Interviewer: The target is a bacterial DUF4314 domain-containing protein: MPVNEWERLGRQAKVIKQRYPKGTQVCLGHMEGENDMPSGLKGTVSFVDDIGQIFVSWENGRSLPLNTEVDSFQVVSRPKKERDGFSR

The starting design is an 88-residue minibinder: MLTKKEVIENLIELVERVQRGMSVDEAFERAKQLFANAEDKKAVLKVHDSFITFLRMFKRLKKHGYDAPAQAAGEEIKAFLREELAKQ

This is the structural model for those sequences.
């Protein structure tokens, strides 16, 4: 059966959720359409929603999410496991 | 000058207009005007950013042909804005 648009969007969002878990620290490159969101702004991922928007707590107090298709950003650190001795 | 209540009321109307075919670019401009005319810009920043988040999401979803998710996003932001309106 053909995949409907909700199923396709959900599969994309699942990949994004795996790539950017809560606690991922990011550095903004460019946010489409938002001139007052500066390049270099730091933030921490809060969650990824079911349509693949990456919600970030930005250091400037804004709460605009990232869209991987049109925004650019870099990961600067990833969350650590509860105990470092279990990380590899 | 507009009270927070009046800003929220106008944002709800803008969501409905966008859902019915108003261009996202026009809605961005109208939201900027509402924010510029707000009596207390600090008090409306959250609802303003939530509306901008909706517009960016709606534009992306429509660009990719995800009409049903775009309409659903409109219903979600209206529910949020109506909750905020009830506090006024």
């Amino acid at each position: 059966m053909p995949v409907n648009e909700w199923e396709r969007l959900g599969r994309q969002a699942k990949v994004i959720k795996q790539r950017y878990p809560k606690g991922t620290q990011v550095c903004l490159g460019h946010m489409e359409g938002e001139n007052d969101m500066p390049s270099g702004l730091k933030g921490t991922v809060s969650f990824v929603d079911d349509i693949g928007q990456i919600f970030v707590s930005w250091e400037n107090g804004r709460s605009l999410p990232l869209n991987t298709e049109v925004d650019s950003f870099q990961v600067v650190s990833r969350p650590k496991k509860e105990r470092d001795g279990f990380s590899r | 000058m507009l009270t927070k209540k009046e800003v929220i009321e106008n944002l709800i109307e803008l969501v409905e207009r966008v859902q019915r075919g108003m261009s996202v670019d026009e809605a961005f401009e109208r939201a900027k005007q509402l924010f510029a005319n707000a009596e207390d810009k600090k008090a409306v920043l959250k609802v303003h950013d939530s509306f901008i988040t909706f517009l960016r999401m709606f534009k992306r979803l429509k660009k990719h042909g995800y009409d049903a998710p775009a309409q659903a996003a409109g219903e979600e932001i209206k529910a949020f804005l109506r909750e905020e309106l009830a506090k006024q």

Where do they meet?

Designer: Binder helix 3 lies across target loops that mix nonpolar L64 and P65 with charged R62, E69 and D71. Binder Y66 and P69 meet a target helix carrying E5, W6 and L9. All structures here are modelled, so every effect on binding is predicted rather than measured.

Interviewer: Would G65K likely compromise the binder's hold?

Designer: Unlikely; the hold probably stays the same. Glycine or lysine, this loop position only grazes target E5. The starting design remains the incumbent, our best so far.

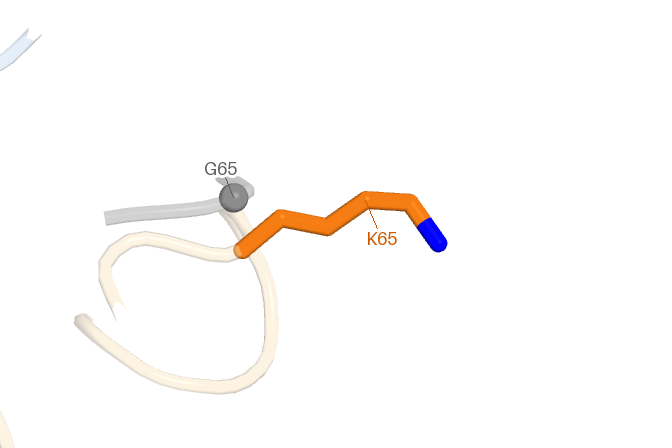
G65K, with no target residue near enough to draw; close-ups show old side chains gray, new ones orange and target residues blue. Each close-up shows one of several predicted models, with close polar atoms joined by dashes; the description keeps to bonds found in a majority of the models.

Interviewer: Say what D49L does to the interaction.

Designer: It is predicted to loosen it greatly. This helix 3 aspartate rests against target R62 and L64, forming a salt bridge with the arginine. Leucine gives no reliable pose, plausibly because it cannot pair with that charge.

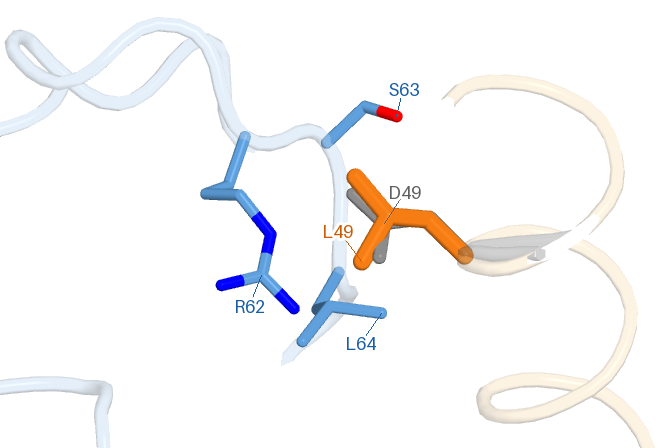
D49L laid onto the earlier pose, with target R62, S63 and L64.

Interviewer: Is T53W tolerated without loss of affinity?

Designer: No, predicted affinity falls sharply. Binder T53, on helix 3, sits against target P65. Tryptophan leaves the docking uncertain, perhaps because its rings need too much room.

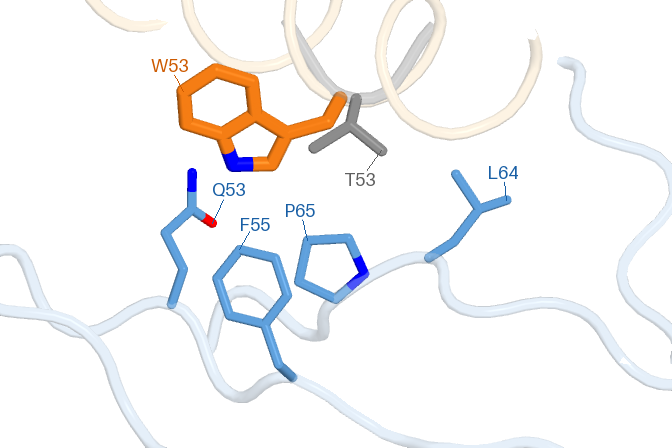
T53W with target Q53, F55, L64 and P65.

Interviewer: How would T53Y with A68R change engagement?

Designer: It weakens predicted engagement, and no dependable pose emerges. Tyrosine may also crowd target P65, but the helix 4 mutation, where alanine only brushed target W6, could contribute.

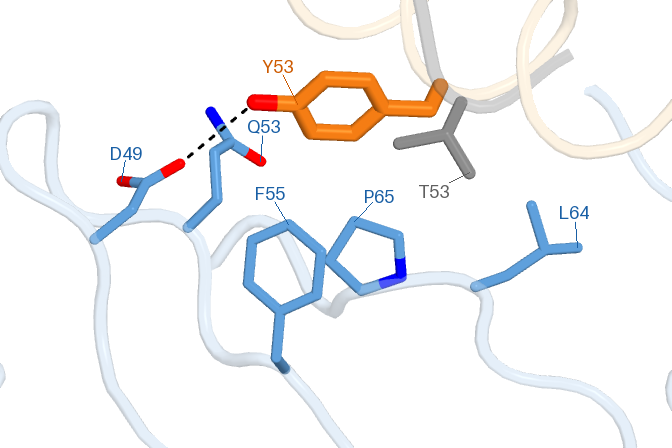
T53Y with target D49, Q53, F55, L64 and P65.

Interviewer: Would R56V compromise the hold?

Designer: Yes, probably severely. From helix 3, R56 touches target M31, hydrogen-bonds to the E32 and P65 backbones, and pairs with D71. Valine has neither the reach nor the charge, which may explain why no convincing complex appears.

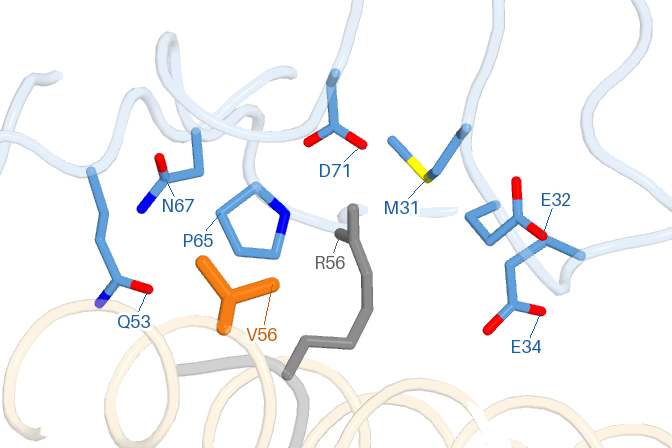
R56V with target residues including M31, E32, P65 and D71.

Interviewer: Say what F28R does to the interaction.

Designer: It tightens the modelled interaction greatly. Phenylalanine on helix 2 had no steady target partner, whereas arginine lies against target G33, bonds to its backbone and forms a salt bridge with E34. Binder K32 gains a hydrogen bond to target N35, while binder R56 pairs with target E34 and loses its bond to P65. Positive charge appears to suit this acidic loop. This design becomes the incumbent.

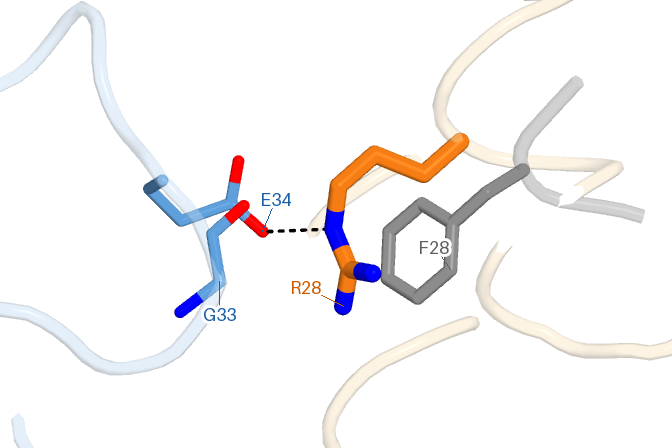
F28R with target G33 and E34.

Interviewer: Is H64S tolerated without loss of affinity?

Designer: No, computed affinity drops. The helix 3 histidine hydrogen-bonds to target E69; serine, presumably too short, keeps no lasting contact. A new bond from binder Y66 to target R8 apparently cannot compensate.

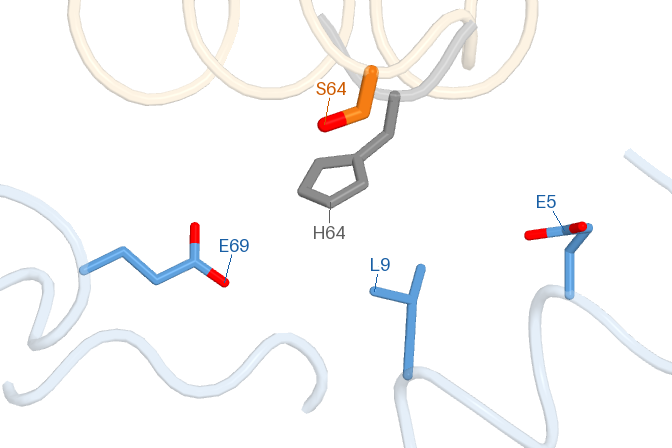
H64S with target E5, L9 and E69.

Interviewer: How would D49M with I52Y change engagement?

Designer: Predicted engagement is far weaker, with no trustworthy pose. Methionine removes the carboxylate that bound target R62 and the S63 backbone, while tyrosine enlarges a helix 3 neighbour resting on target L64. Either could be responsible.

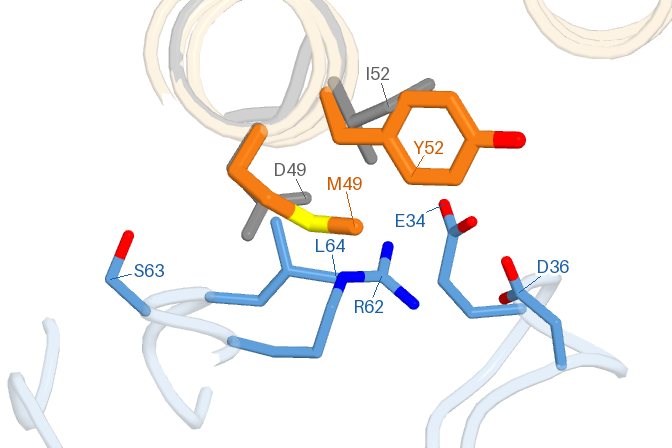
D49M and I52Y laid onto the earlier pose, with target E34, D36, R62, S63 and L64.

Interviewer: Would K32E compromise the hold?

Designer: Yes, it likely would. This helix 2 lysine pairs with target E34 and bonds to N35. Glutamate keeps neither contact, and binder R28 stops packing against target G33. Repulsion from the acidic loop is a reasonable explanation.

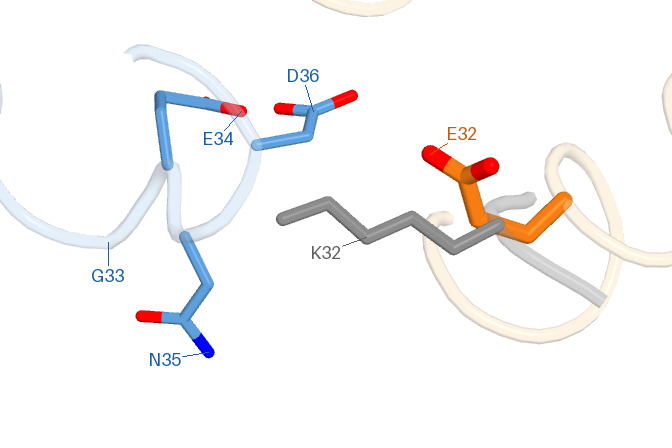
K32E with target G33, E34, N35 and D36.

Interviewer: Say what R56K and R60H together do to the interaction.

Designer: They are predicted to tighten it. K56 keeps the salt bridge to target D71, trading M31, E32 and E34 for packing and a backbone bond at P65. One helical turn along, H60 gives up arginine's bridge to target E69 but keeps the I51 backbone bond, nestles against I51 and bonds to N67. Binder K32 loses its bond to target N35. Shorter side chains may fit better here, though neither mutation can be credited alone. Both enter the incumbent.

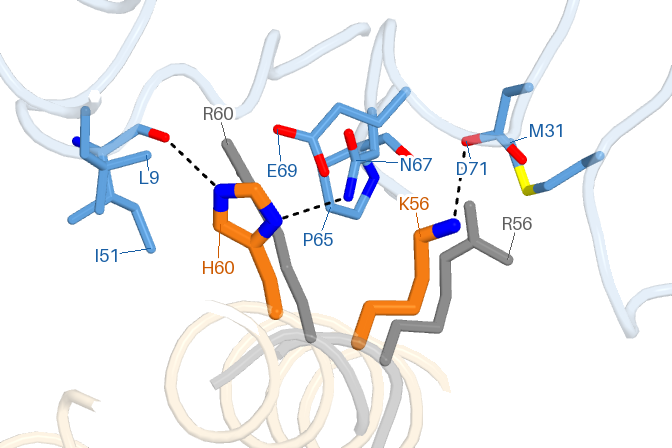
R56K and R60H with target residues including I51, P65, N67, E69 and D71.

Interviewer: Is Y66W tolerated without loss of affinity?

Designer: Yes, with predicted affinity about unchanged. The loop tyrosine covers target M1, W6 and L9 and bonds to the W6 backbone. Tryptophan loses that bond but covers a similar patch, E5, W6 and L9. The incumbent keeps tyrosine.

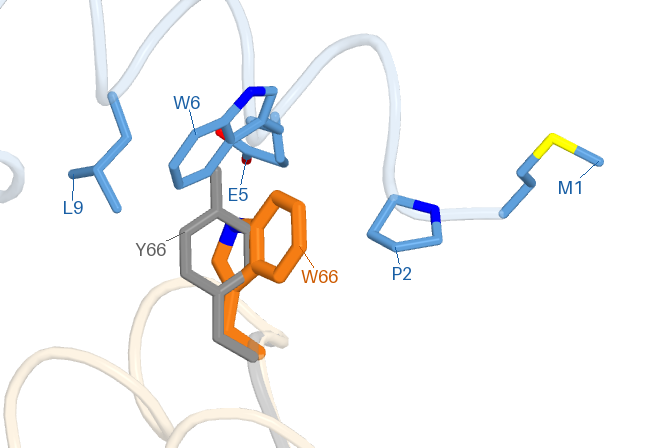
Y66W with target M1, P2, E5, W6 and L9.

Interviewer: How would D49L with I52V change engagement?

Designer: It weakens modelled engagement drastically, leaving the placement uncertain. The charge facing target R62 disappears again, and valine trims a side chain that touched target E34 and L64. D49L alone was damaging earlier, so it may be enough to explain this.

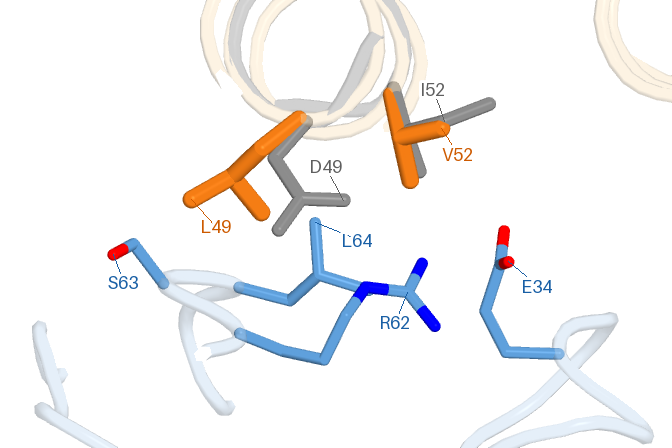
D49L and I52V laid onto the earlier pose, with target E34, R62, S63 and L64.

Interviewer: Would L61P compromise the hold?

Designer: Yes, probably badly. Leucine's contact with target I51 vanishes and the binder shifts. Its K56 switches from target D71 to E34, and its H60 releases target N67. Proline lacks the backbone hydrogen that helices rely on, so it may distort helix 3.

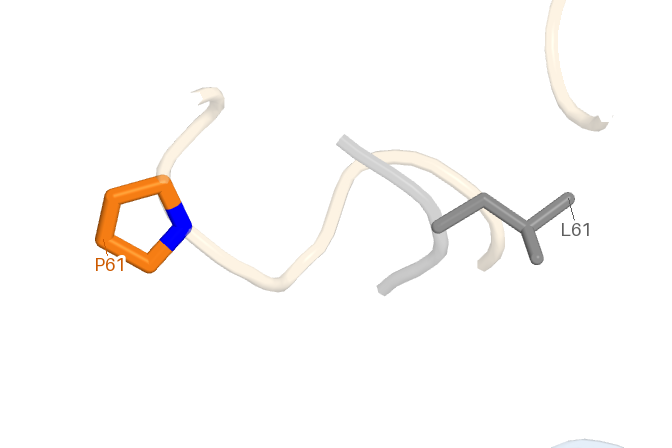
L61P, with the old binder laid onto the new pose and no target residue near enough to draw.

Interviewer: Say what D49I with H64D does to the interaction.

Designer: It is expected to loosen it greatly, and no pose is convincing. Isoleucine cannot pair with target R62, and aspartate puts negative charge where histidine met target L9 and E69. Both changes may hurt.

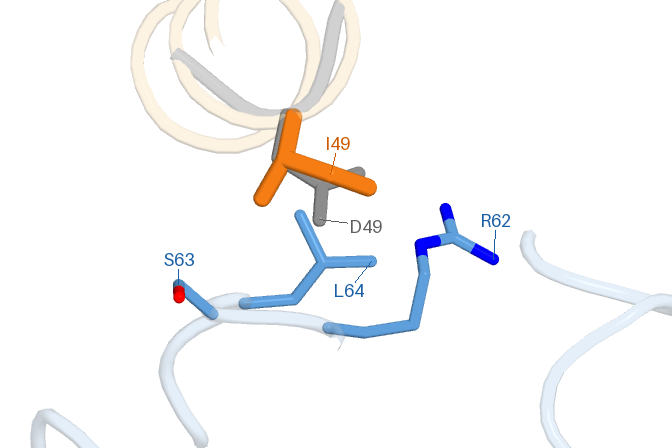
D49I laid onto the earlier pose, with target R62, S63 and L64.

Interviewer: Is K56R with H64R tolerated without loss of affinity?

Designer: No, predicted affinity declines. R56 regains target M31, E32 and E34. R64 forms a salt bridge with target E69 but leaves L9, and binder K63 loses its own bridge to E69. Binder K32 and I52 also shed contacts. The losses may outweigh the gains, but the two mutations cannot be separated.

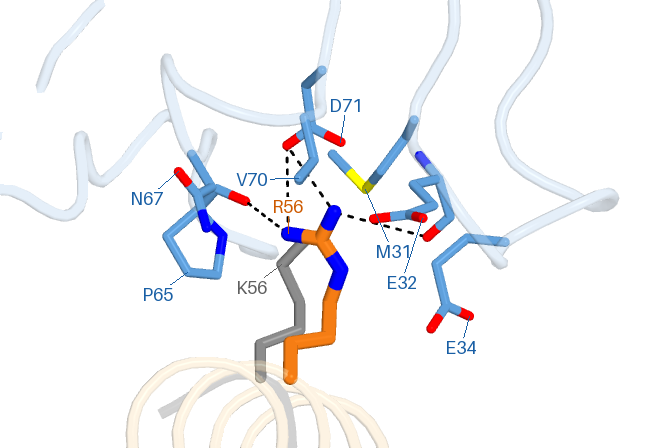
K56R with target residues including M31, E32, E34, P65 and D71.

Interviewer: How would K46R change engagement?

Designer: It leaves predicted engagement about the same. Neither side chain at this helix 3 position holds on to the target, although binder K56 trades target D71 for E32 and E34. The incumbent stands.

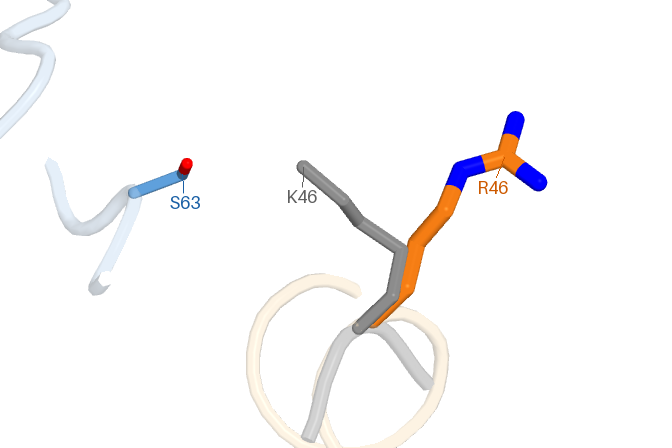
K46R with target S63.

Interviewer: Would M57I with Y66L compromise the hold?

Designer: Unlikely; the hold would probably tighten. On helix 3, methionine skimmed target D49 and I51, and isoleucine also skims Q53 and F55. L66 loses tyrosine's backbone bond and exchanges target M1 for P2, keeping W6 and L9. Binder K56 moves from target D71 to E32 and E34, while binder I52 leaves E34. A better nonpolar fit is possible, but the contacts don't settle the cause. Both mutations are kept.

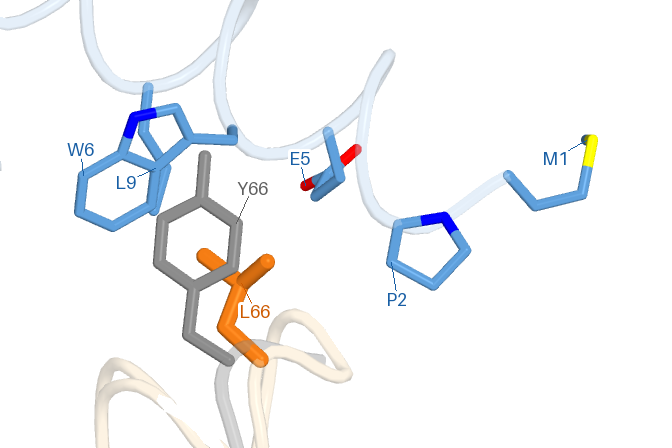
Y66L with target M1, P2, E5, W6 and L9.

Interviewer: Which design comes out best overall?

Designer: The one carrying F28R, R56K, M57I, R60H and Y66L, predicted to bind far better than the start, with a confidently modelled interface: MLTKKEVIENLIELVERVQRGMSVDEARERAKQLFANAEDKKAVLKVHDSFITFLKIFKHLKKHGLDAPAQAAGEEIKAFLREELAKQ

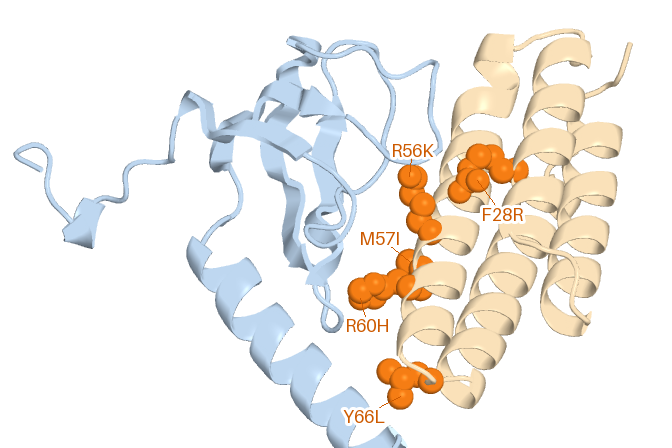
The final complex, target pale blue and binder pale orange, with side chains that differ from the start as orange spheres.

Interviewer: What does this target want from a binder?

Designer: The predictions favor positive side chains at binder positions 28, 32 and 56, facing the target loop around E34, with R28 the clearest single gain. They also favor aspartate at 49, opposite target R62; every design with a nonpolar residue there fares far worse.

Along helix 3, they favor I52, T53 and L61 against target L64, P65 and I51 respectively, and histidines at 60 and 64 that both pack and hydrogen-bond. Position 66 suits a hydrophobic side chain over target W6 and L9. The support for K56 with H60, and for I57 with L66, comes only in pairs.

They argue against large aromatics at 53, negative charge at 32, valine at 56, serine at 64 and proline at 61.